# Editing an antibody against biotin carboxyl carrier protein

The starting design is an antibody Fv that sits on a largely hydrophobic patch of the biotin carboxyl carrier protein of acetyl-CoA carboxylase, from Actinomycetes. Every structure and outcome here is a computed prediction, not a laboratory measurement.

Target: MCAPMIGTFYHAPEPGAPPYVSVGDTITPGQPIGILEVMKMMSPVEADVAGRVVEILAADGTAVEFQQRLIAVEPA

Starting design: VH: QVQLQESGGGLVNLGGSMTLSCVASGFYFGLYFMSWVRQTPEKTLELVAAITGIRGEIYYPDTLKGRVTISRDNAKKTLYLQMSSLNFEDTALYYCARLDIAEMAFSYWGQGTTVTVSS VL: DIELTQSPPSLPVSLGDQVSISCRSSQSLLHSNGFTYLHWYLQKPGQSPKLVIYKVSNRLSGVPDRFSGSGSGTDFTLKISRVAAEDLGLYFCSQTVQLLPTFGSGTKLEIK

Predicted starting complex, target first:
Amino acid sequence: MCAPMIGTFYHAPEPGAPPYVSVGDTITPGQPIGILEVMKMMSPVEADVAGRVVEILAADGTAVEFQQRLIAVEPA
Amino acid sequence: QVQLQESGGGLVNLGGSMTLSCVASGFYFGLYFMSWVRQTPEKTLELVAAITGIRGEIYYPDTLKGRVTISRDNAKKTLYLQMSSLNFEDTALYYCARLDIAEMAFSYWGQGTTVTVSS
Amino acid sequence: DIELTQSPPSLPVSLGDQVSISCRSSQSLLHSNGFTYLHWYLQKPGQSPKLVIYKVSNRLSGVPDRFSGSGSGTDFTLKISRVAAEDLGLYFCSQTVQLLPTFGSGTKLEIK
Repeated sequence: MCAPMIGTFYHAPEPGAPPYVSVGDTITPGQPIGILEVMKMMSPVEADVAGRVVEILAADGTAVEFQQRLIAVEPA
Repeated sequence: QVQLQESGGGLVNLGGSMTLSCVASGFYFGLYFMSWVRQTPEKTLELVAAITGIRGEIYYPDTLKGRVTISRDNAKKTLYLQMSSLNFEDTALYYCARLDIAEMAFSYWGQGTTVTVSS
Repeated sequence: DIELTQSPPSLPVSLGDQVSISCRSSQSLLHSNGFTYLHWYLQKPGQSPKLVIYKVSNRLSGVPDRFSGSGSGTDFTLKISRVAAEDLGLYFCSQTVQLLPTFGSGTKLEIK
């Protein structure tokens, strides 16, 4: 799962809220896995595959580059 | 399927008010940057109002400030546009549109609802 | 606000022609993050606008490779090689470098 645009990656919709996904979660296509802030616009990053989250590669609140890996998913 | 359906258009009197609705489905509505964009009879596209996802920050063009209001009801997955003091230049086809960050562009548009201002 | 001026406003063509549409902005559309936020939409008769090209030169999935975008800074071009009937309609450029997006004046591609 890679960043669709350069921006700041967040694990949850706001500080203190539960993260969208954690290691071990099963995810489905279209499911939000995080938030990307681009030029003050916040938008979901949605899963493009079904599977199990094996690692969260991008830290909460950190800058990410275009196509940087965000989470590792073991396909179903 | 992402779907956007506008409603609430029609004939309105000069100086009157209107409220348009856009019902959204197939996506997590409250997370997305949403806009009202209108197309005049001359086919010019104009942004009328925008609202960001999550934080709900609102943007209006200077020429419309004071007489337009964008709002959203995330429980109903509905975007609203209220306009007052309508004049003839408000006659247009009003679209609801969703901005996607991968493109940084409006990737999804509704079919539009027509507002006609008459005297 | 950023103004976008398209030329020509009307472009009569024969099928198979190669055509170019110009979009000029009042300000650079290059953002400090290194991306240029200039996009192209096609509105076919009776339809809503549809995104064709985003960020200058990227074709949206399903858009034929006869469409190409180019340009930088303030000057941009959409080129269509071998115009097909399905390419006819109204073309708009648009910018999202600022949070108040704006649209170009439009170019109508029509059969002569």

Numbering runs sequentially along each chain. In the middle of the interface, heavy Leu99, Ile101 and Met104 of CDR-H3 cover the area around target Leu36, Val38 and Met41. CDR-H1 lies against target Pro32 and Pro44, CDR-H2 reaches target Met42, and CDR-L1 meets target Met5, Ile6 and Met39. Each round edits the baseline, meaning the best design so far.

## Round 1: Heavy 31, 32 and 101

Let's talk about changing heavy leucine 31 to valine, tyrosine 32 to tryptophan and isoleucine 101 to valine. Together they hurt predicted binding.

In the baseline, heavy Leu31 and Tyr32 share target Pro44, the tyrosine hydrogen-bonds to target Glu46, and heavy Ile101 rests on target Leu36, Val38 and Ser43. The variant cannot be placed reliably, so contacts do not explain the loss. The baseline stays.

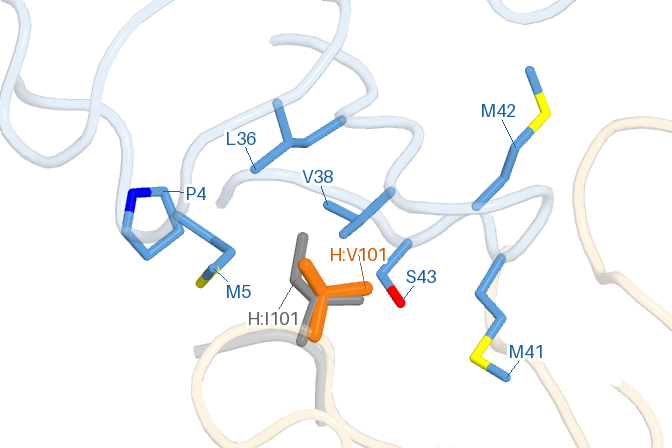
Heavy isoleucine 101 (gray) to valine (orange), with target residues including Leu36, Val38 and Ser43 in blue. In every panel, a dashed line is a polar contact in that particular model; a bond that most other predictions lack is treated as absent in the text.

## Round 2: Heavy 32, 101 and 104

With heavy tyrosine 32 to valine, isoleucine 101 to methionine and methionine 104 to tryptophan, the modelled interaction loses a great deal of strength against the baseline.

Heavy Met104 normally fits among target Met5, Val38, Met39 and Met41, where a rigid indole may be too bulky. Valine also cannot make the tyrosine's hydrogen bond. Without a dependable structure, no single edit can be blamed, and all are dropped.

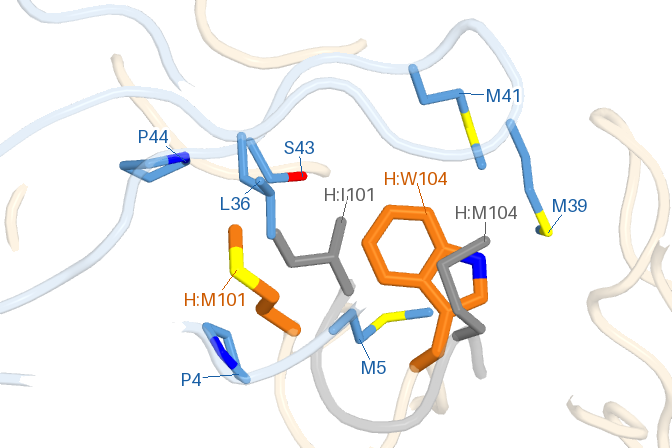
Heavy isoleucine 101 to methionine and methionine 104 to tryptophan, near target Met5, Met39 and Met41.

## Round 3: Light 37

So here's the deal with light tyrosine 37 to asparagine: it is predicted to bind worse.

This CDR-L1 ring lies against target Met5 and Met39. The variant's position is uncertain, but a short polar amide is probably a poor substitute for an aromatic face beside methionines. The edit is discarded.

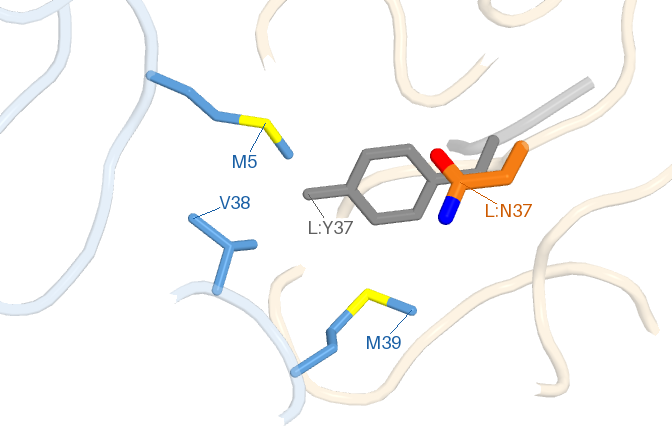
Light tyrosine 37 to asparagine, beside target Met5, Val38 and Met39.

## Round 4: Heavy 31 and 101, light 97

Engineered into the baseline, heavy leucine 31 to phenylalanine, heavy isoleucine 101 to serine and light valine 97 to alanine loosen predicted binding.

Serine offers little to the greasy target Leu36 and Val38, while phenylalanine adds bulk near target Pro32 and Pro44. Light Val97 only grazes target Met39 to begin with. No clear binding arrangement emerges to test these explanations, and the baseline stands.

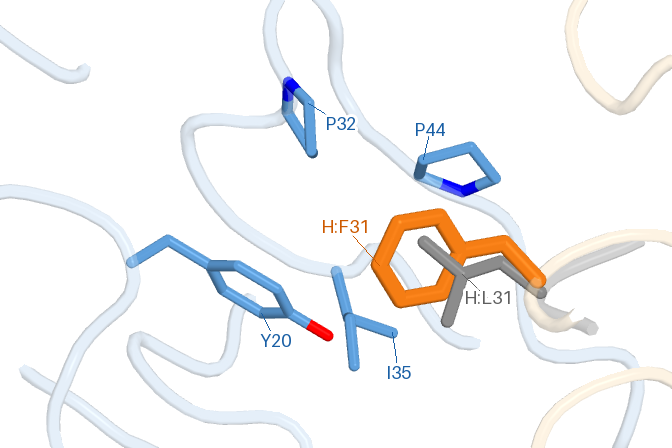
Heavy leucine 31 to phenylalanine, near target Pro32, Ile35 and Pro44.

## Round 5: Heavy 31 and 101, light 37

Modelled with the target, the variant carrying heavy leucine 31 to valine, heavy isoleucine 101 to valine and light tyrosine 37 to phenylalanine appears a far stronger binder. It becomes the baseline.

Heavy Val101 keeps the isoleucine's partners, adds target Met41 and Met42, and makes a backbone hydrogen bond to target Ser43. Heavy Val31 trades target Pro32 for Ile35, while light Phe37 still covers target Met5 and Met39. Elsewhere, heavy Glu57 gains a salt bridge to target Lys40, and heavy Tyr32 loses its bond to target Glu46.

Each edit trims a side chain, which may let the surfaces settle closer, though this round cannot divide the credit.

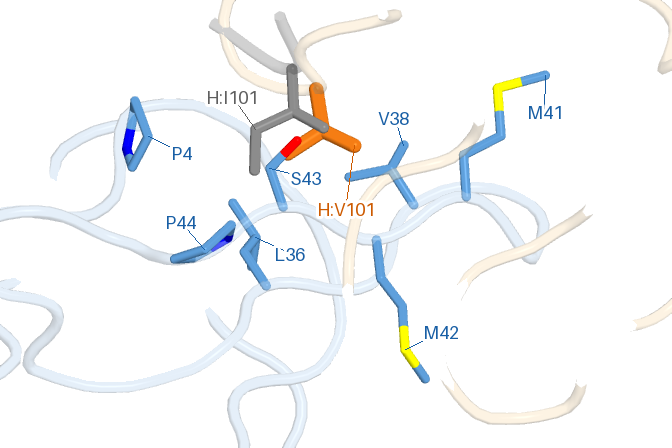
Heavy isoleucine 101 to valine, among target Leu36, Val38, Met41, Met42 and Ser43.

## Round 6: Heavy 33

If heavy phenylalanine 33 to histidine goes ahead, the baseline is expected to be roughly matched as a binder.

Either ring at this CDR-H1 position touches target Met41. The histidine variant adds a hydrogen bond between its backbone and that of target Met42, perhaps offset by having a more polar ring against methionine. Phenylalanine stays.

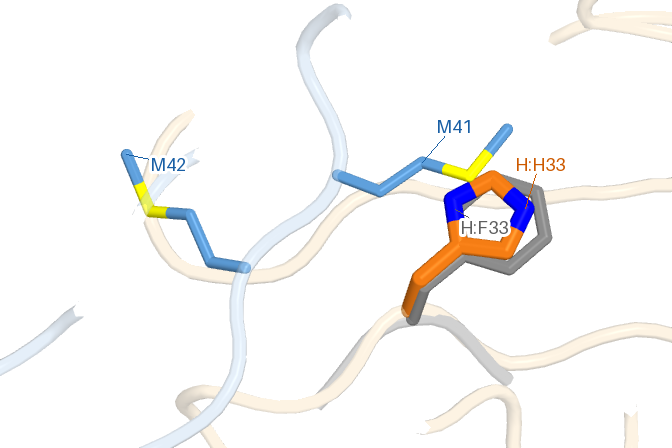
Heavy phenylalanine 33 to histidine, beside target Met41 and Met42.

## Round 7: Heavy 33, 55 and 100

Let's talk about heavy phenylalanine 33 to histidine again, now with heavy arginine 55 to lysine and aspartate 100 to tryptophan. The set badly hurts predicted binding.

Histidine alone is tolerated, so suspicion falls on its companions or the combination. Lysine may weaken the arginine's salt bridge to target Glu37, and tryptophan adds bulk where aspartate just brushes target Ser43. The modelled complex is too uncertain to decide, and nothing is kept.

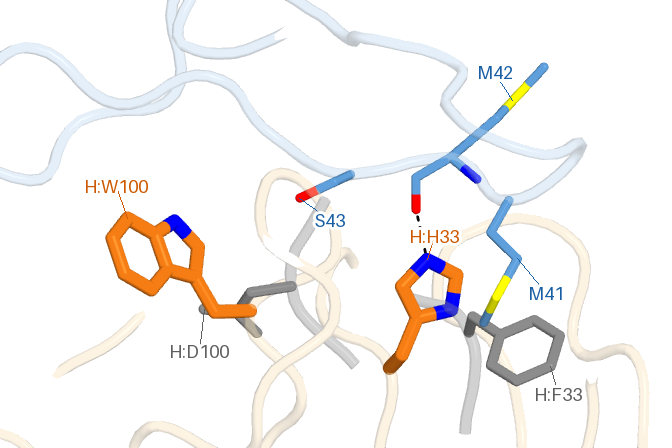
Heavy phenylalanine 33 to histidine and aspartate 100 to tryptophan, along target Met41, Met42 and Ser43.

## Round 8: Heavy 101, light 35

With heavy valine 101 to methionine and light phenylalanine 35 to valine, the computed interaction is far weaker than the baseline's.

Methionine may overfill the valine's space along the target strands, while shrinking light Phe35 removes a ring spanning target Met5, Ile6 and Phe66. Both are inferences, since the variant finds no convincing fit. The baseline holds.

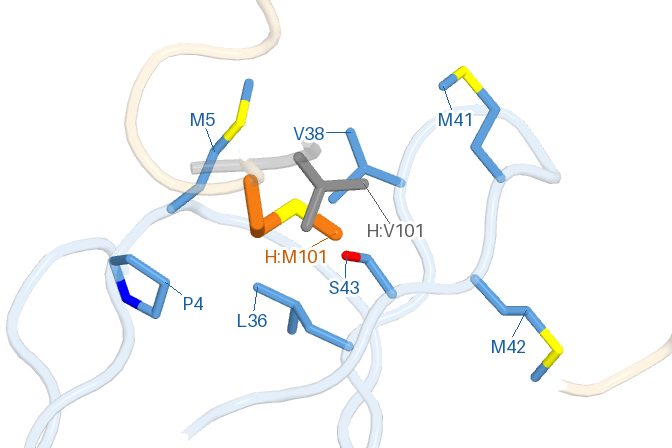
Heavy valine 101 to methionine, near target Leu36, Val38 and Ser43.

## Round 9: Heavy 100, light 35 and 98

Here's the deal with heavy aspartate 100 to tyrosine, light phenylalanine 35 to tryptophan and light glutamine 98 to leucine: predicted binding gets worse.

Heavy Tyr100 now leans on target Ser43, and CDR-H1 gains hydrogen bonds to target Met42 and Glu46. However, light Trp35 loses target Ile6, and light Leu98 hardly reaches the target. The lost packing may outweigh the gains. These edits are left behind.

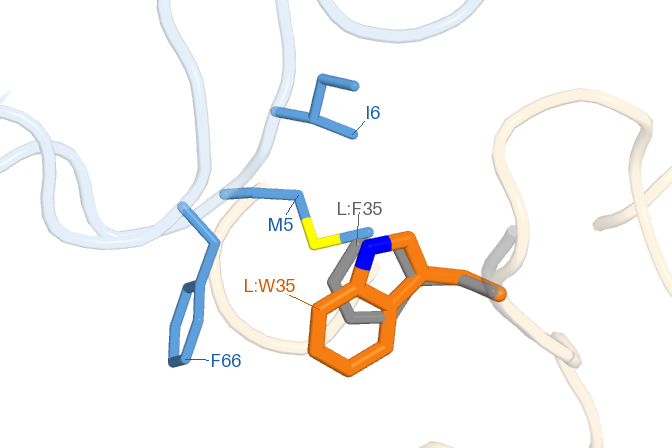
Light phenylalanine 35 to tryptophan, with target Met5, Ile6 and Phe66.

## Round 10: Heavy 28 and 52, light 37

Built into the baseline, heavy tyrosine 28 to isoleucine, heavy threonine 52 to valine and light phenylalanine 37 to tryptophan loosen modelled binding.

Heavy Ile28 retains target Pro32, heavy Val52 picks up target Met42, and light Trp37 adds target Val38 to its methionine neighbours. The contacts look richer and do not explain the decline. The baseline is unchanged.

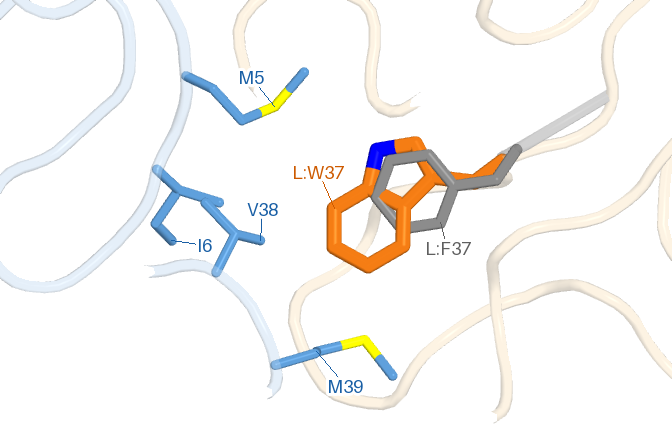
Light phenylalanine 37 to tryptophan, beside target Met5, Val38 and Met39.

## Round 11: Heavy 59

The heavy tyrosine 59 to phenylalanine variant, modelled on the target, seems about the same as a binder.

This CDR-H2 tyrosine only skims target Lys40, and phenylalanine makes no lasting contact. The hydroxyl probably contributes little at this edge, and the edit is not adopted.

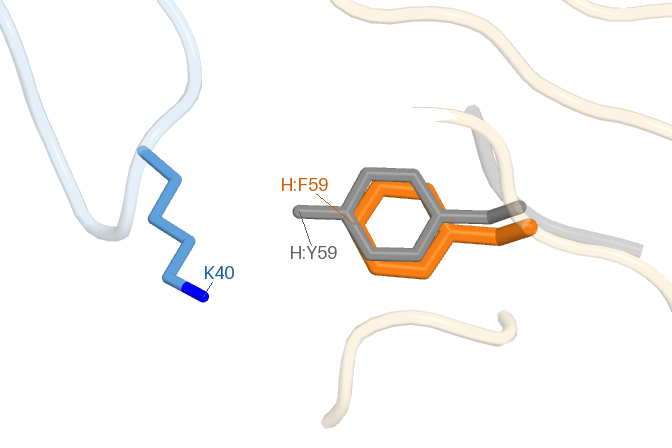
Heavy tyrosine 59 to phenylalanine, near target Lys40.

## Round 12: Heavy 32

If heavy tyrosine 32 to tryptophan goes ahead, the baseline is predicted to be outperformed. The edit is carried forward.

Both rings lie on target Ser43 and Pro44, but the broader indole may seat the loop better. Heavy Phe33 and Thr52 gain hydrogen bonds to the backbone of target Met42, and heavy Val31 reaches target Pro13. Salt bridges to target Glu37 and Lys40 disappear.

This design differs from the round 1 variant only by light Phe37. In this background, then, removing one hydroxyl beside the target's methionines appears to matter greatly.

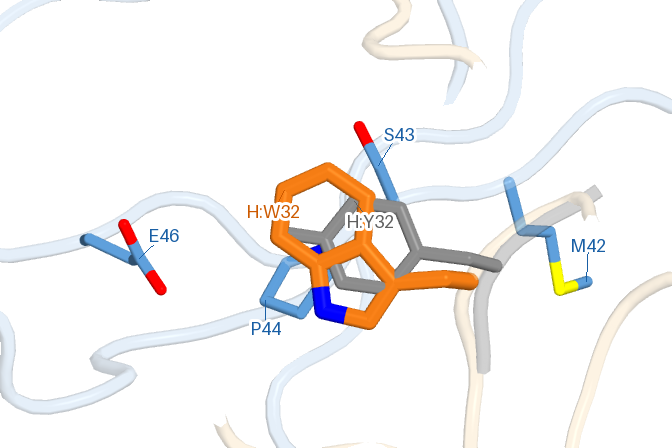
Heavy tyrosine 32 to tryptophan, with target Ser43, Pro44 and Glu46.

## Round 13: Heavy 59 and 99

Let's talk about heavy tyrosine 59 to methionine with heavy leucine 99 to tyrosine. The pair sharply hurts predicted binding.

Heavy Met59 has no stable partner on the target. Heavy Tyr99 still meets target Met41, but the hydrogen bonds to target Met42 vanish, and light Asn33 leaves target Ile6. The larger ring may wedge the surfaces apart, although it is not tested alone. Neither edit is kept.

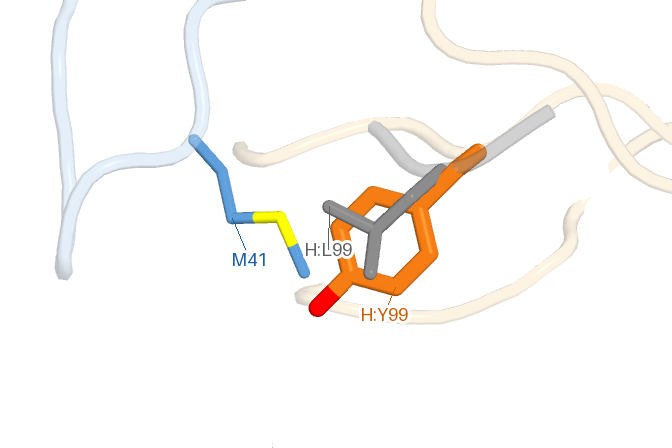
Heavy leucine 99 to tyrosine, beside target Met41.

## Round 14: Heavy 54 and 102

With heavy isoleucine 54 to histidine and alanine 102 to glycine, the modelled interaction gains strength over the baseline. Both edits are kept.

In CDR-H2, heavy His54 retains target Pro13 and adds packing and a hydrogen bond with target Glu14, a bond isoleucine's side chain cannot make. Heavy Gly102 mostly gives up target Pro4 but may let CDR-H3 relax. Heavy Leu99 gains a backbone hydrogen bond to target Ser43, and heavy Tyr28 bonds to target Tyr20. Either edit, or both, could be responsible.

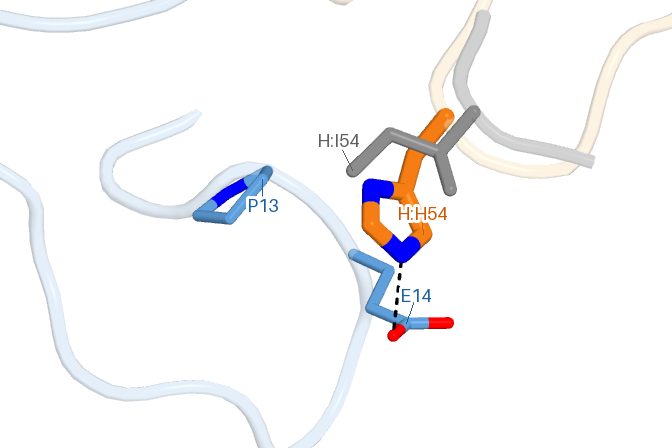
Heavy isoleucine 54 to histidine, with target Pro13 and Glu14.

## Round 15: Heavy 53, light 101

So here's the deal with heavy glycine 53 to aspartate and light proline 101 to phenylalanine: the variant is expected to bind far worse.

Light Phe101, in CDR-L3, presses on target Met41, while heavy position 53 still scarcely meets target Met42. Across the interface, heavy Tyr28 loses target Tyr20 and Pro44. Added bulk may tilt the antibody, or replacing glycine and proline may reshape the loops. The baseline stays.

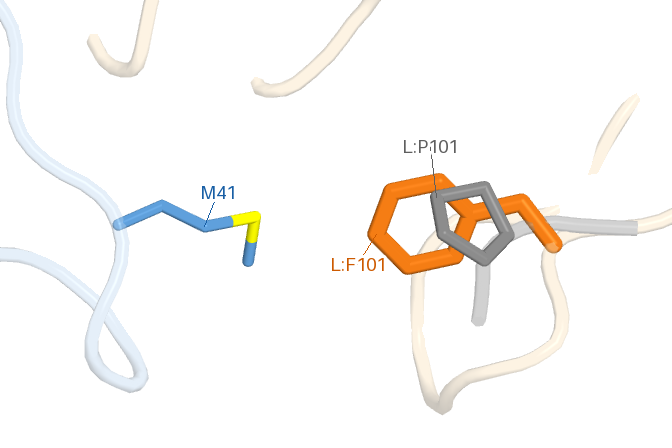
Light proline 101 to phenylalanine, beside target Met41.

## Round 16: Heavy 101

Engineered into the baseline, heavy valine 101 to glycine greatly loosens predicted binding.

Valine touches target Leu36, Val38, Met41, Met42 and Ser43, whereas the glycine variant has no trustworthy placement. Glycine probably leaves a hydrophobic gap and makes the loop too flexible. Valine remains.

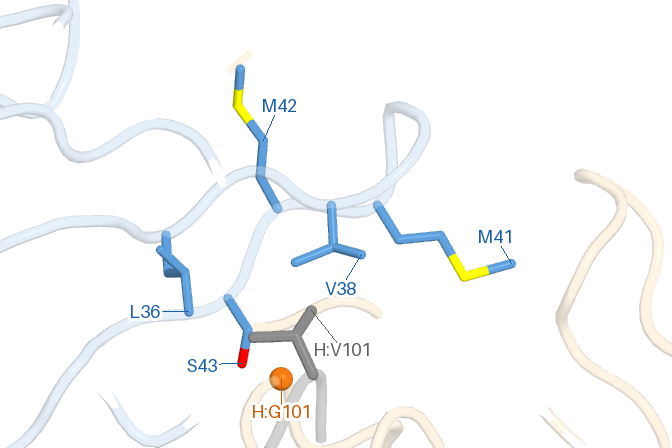
Heavy valine 101 to glycine, among target Leu36, Val38, Met41 and Ser43.

## The best design

The round 14 design is the best overall, with far better predicted binding than the start. Its edits give it heavy Val31, Trp32, His54, Val101 and Gly102, plus light Phe37.

Final design: VH: QVQLQESGGGLVNLGGSMTLSCVASGFYFGVWFMSWVRQTPEKTLELVAAITGHRGEIYYPDTLKGRVTISRDNAKKTLYLQMSSLNFEDTALYYCARLDVGEMAFSYWGQGTTVTVSS VL: DIELTQSPPSLPVSLGDQVSISCRSSQSLLHSNGFTFLHWYLQKPGQSPKLVIYKVSNRLSGVPDRFSGSGSGTDFTLKISRVAAEDLGLYFCSQTVQLLPTFGSGTKLEIK

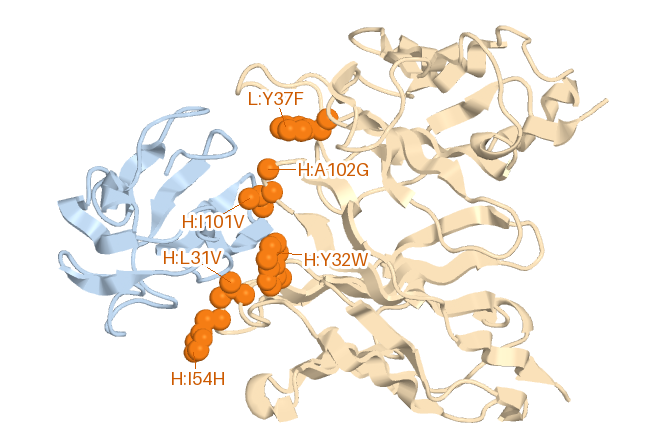
The final complex, with the target pale blue, the binder pale orange and side chains that differ from the start as orange spheres.

## What this target wants

At the centre, the predictions favor aliphatic side chains: a compact valine at heavy 101, flanked by heavy Leu99 and Met104, over target Leu36, Val38 and Met41. On the light chain, they favor phenylalanines at 35 and 37 for the patch formed by target Met5, Ile6, Met39 and Phe66.

Around that core, the favored design places heavy Val31 and a broad Trp32 ring on target Pro44, and hydrogen-bonds along the target strand at Met42 and Ser43. Polar groups suit the rim, where heavy His54 and Arg55 meet target Glu14 and heavy Tyr28 meets target Tyr20.

The predictions argue most directly against glycine at heavy 101 and asparagine at light 37. Larger aromatics at heavy 99, 100 or 104, or light 35, 37 or 101, also look risky, though they appear only alongside other edits. Extra contacts alone do not ensure better predicted binding, so check what each edit costs elsewhere in the interface.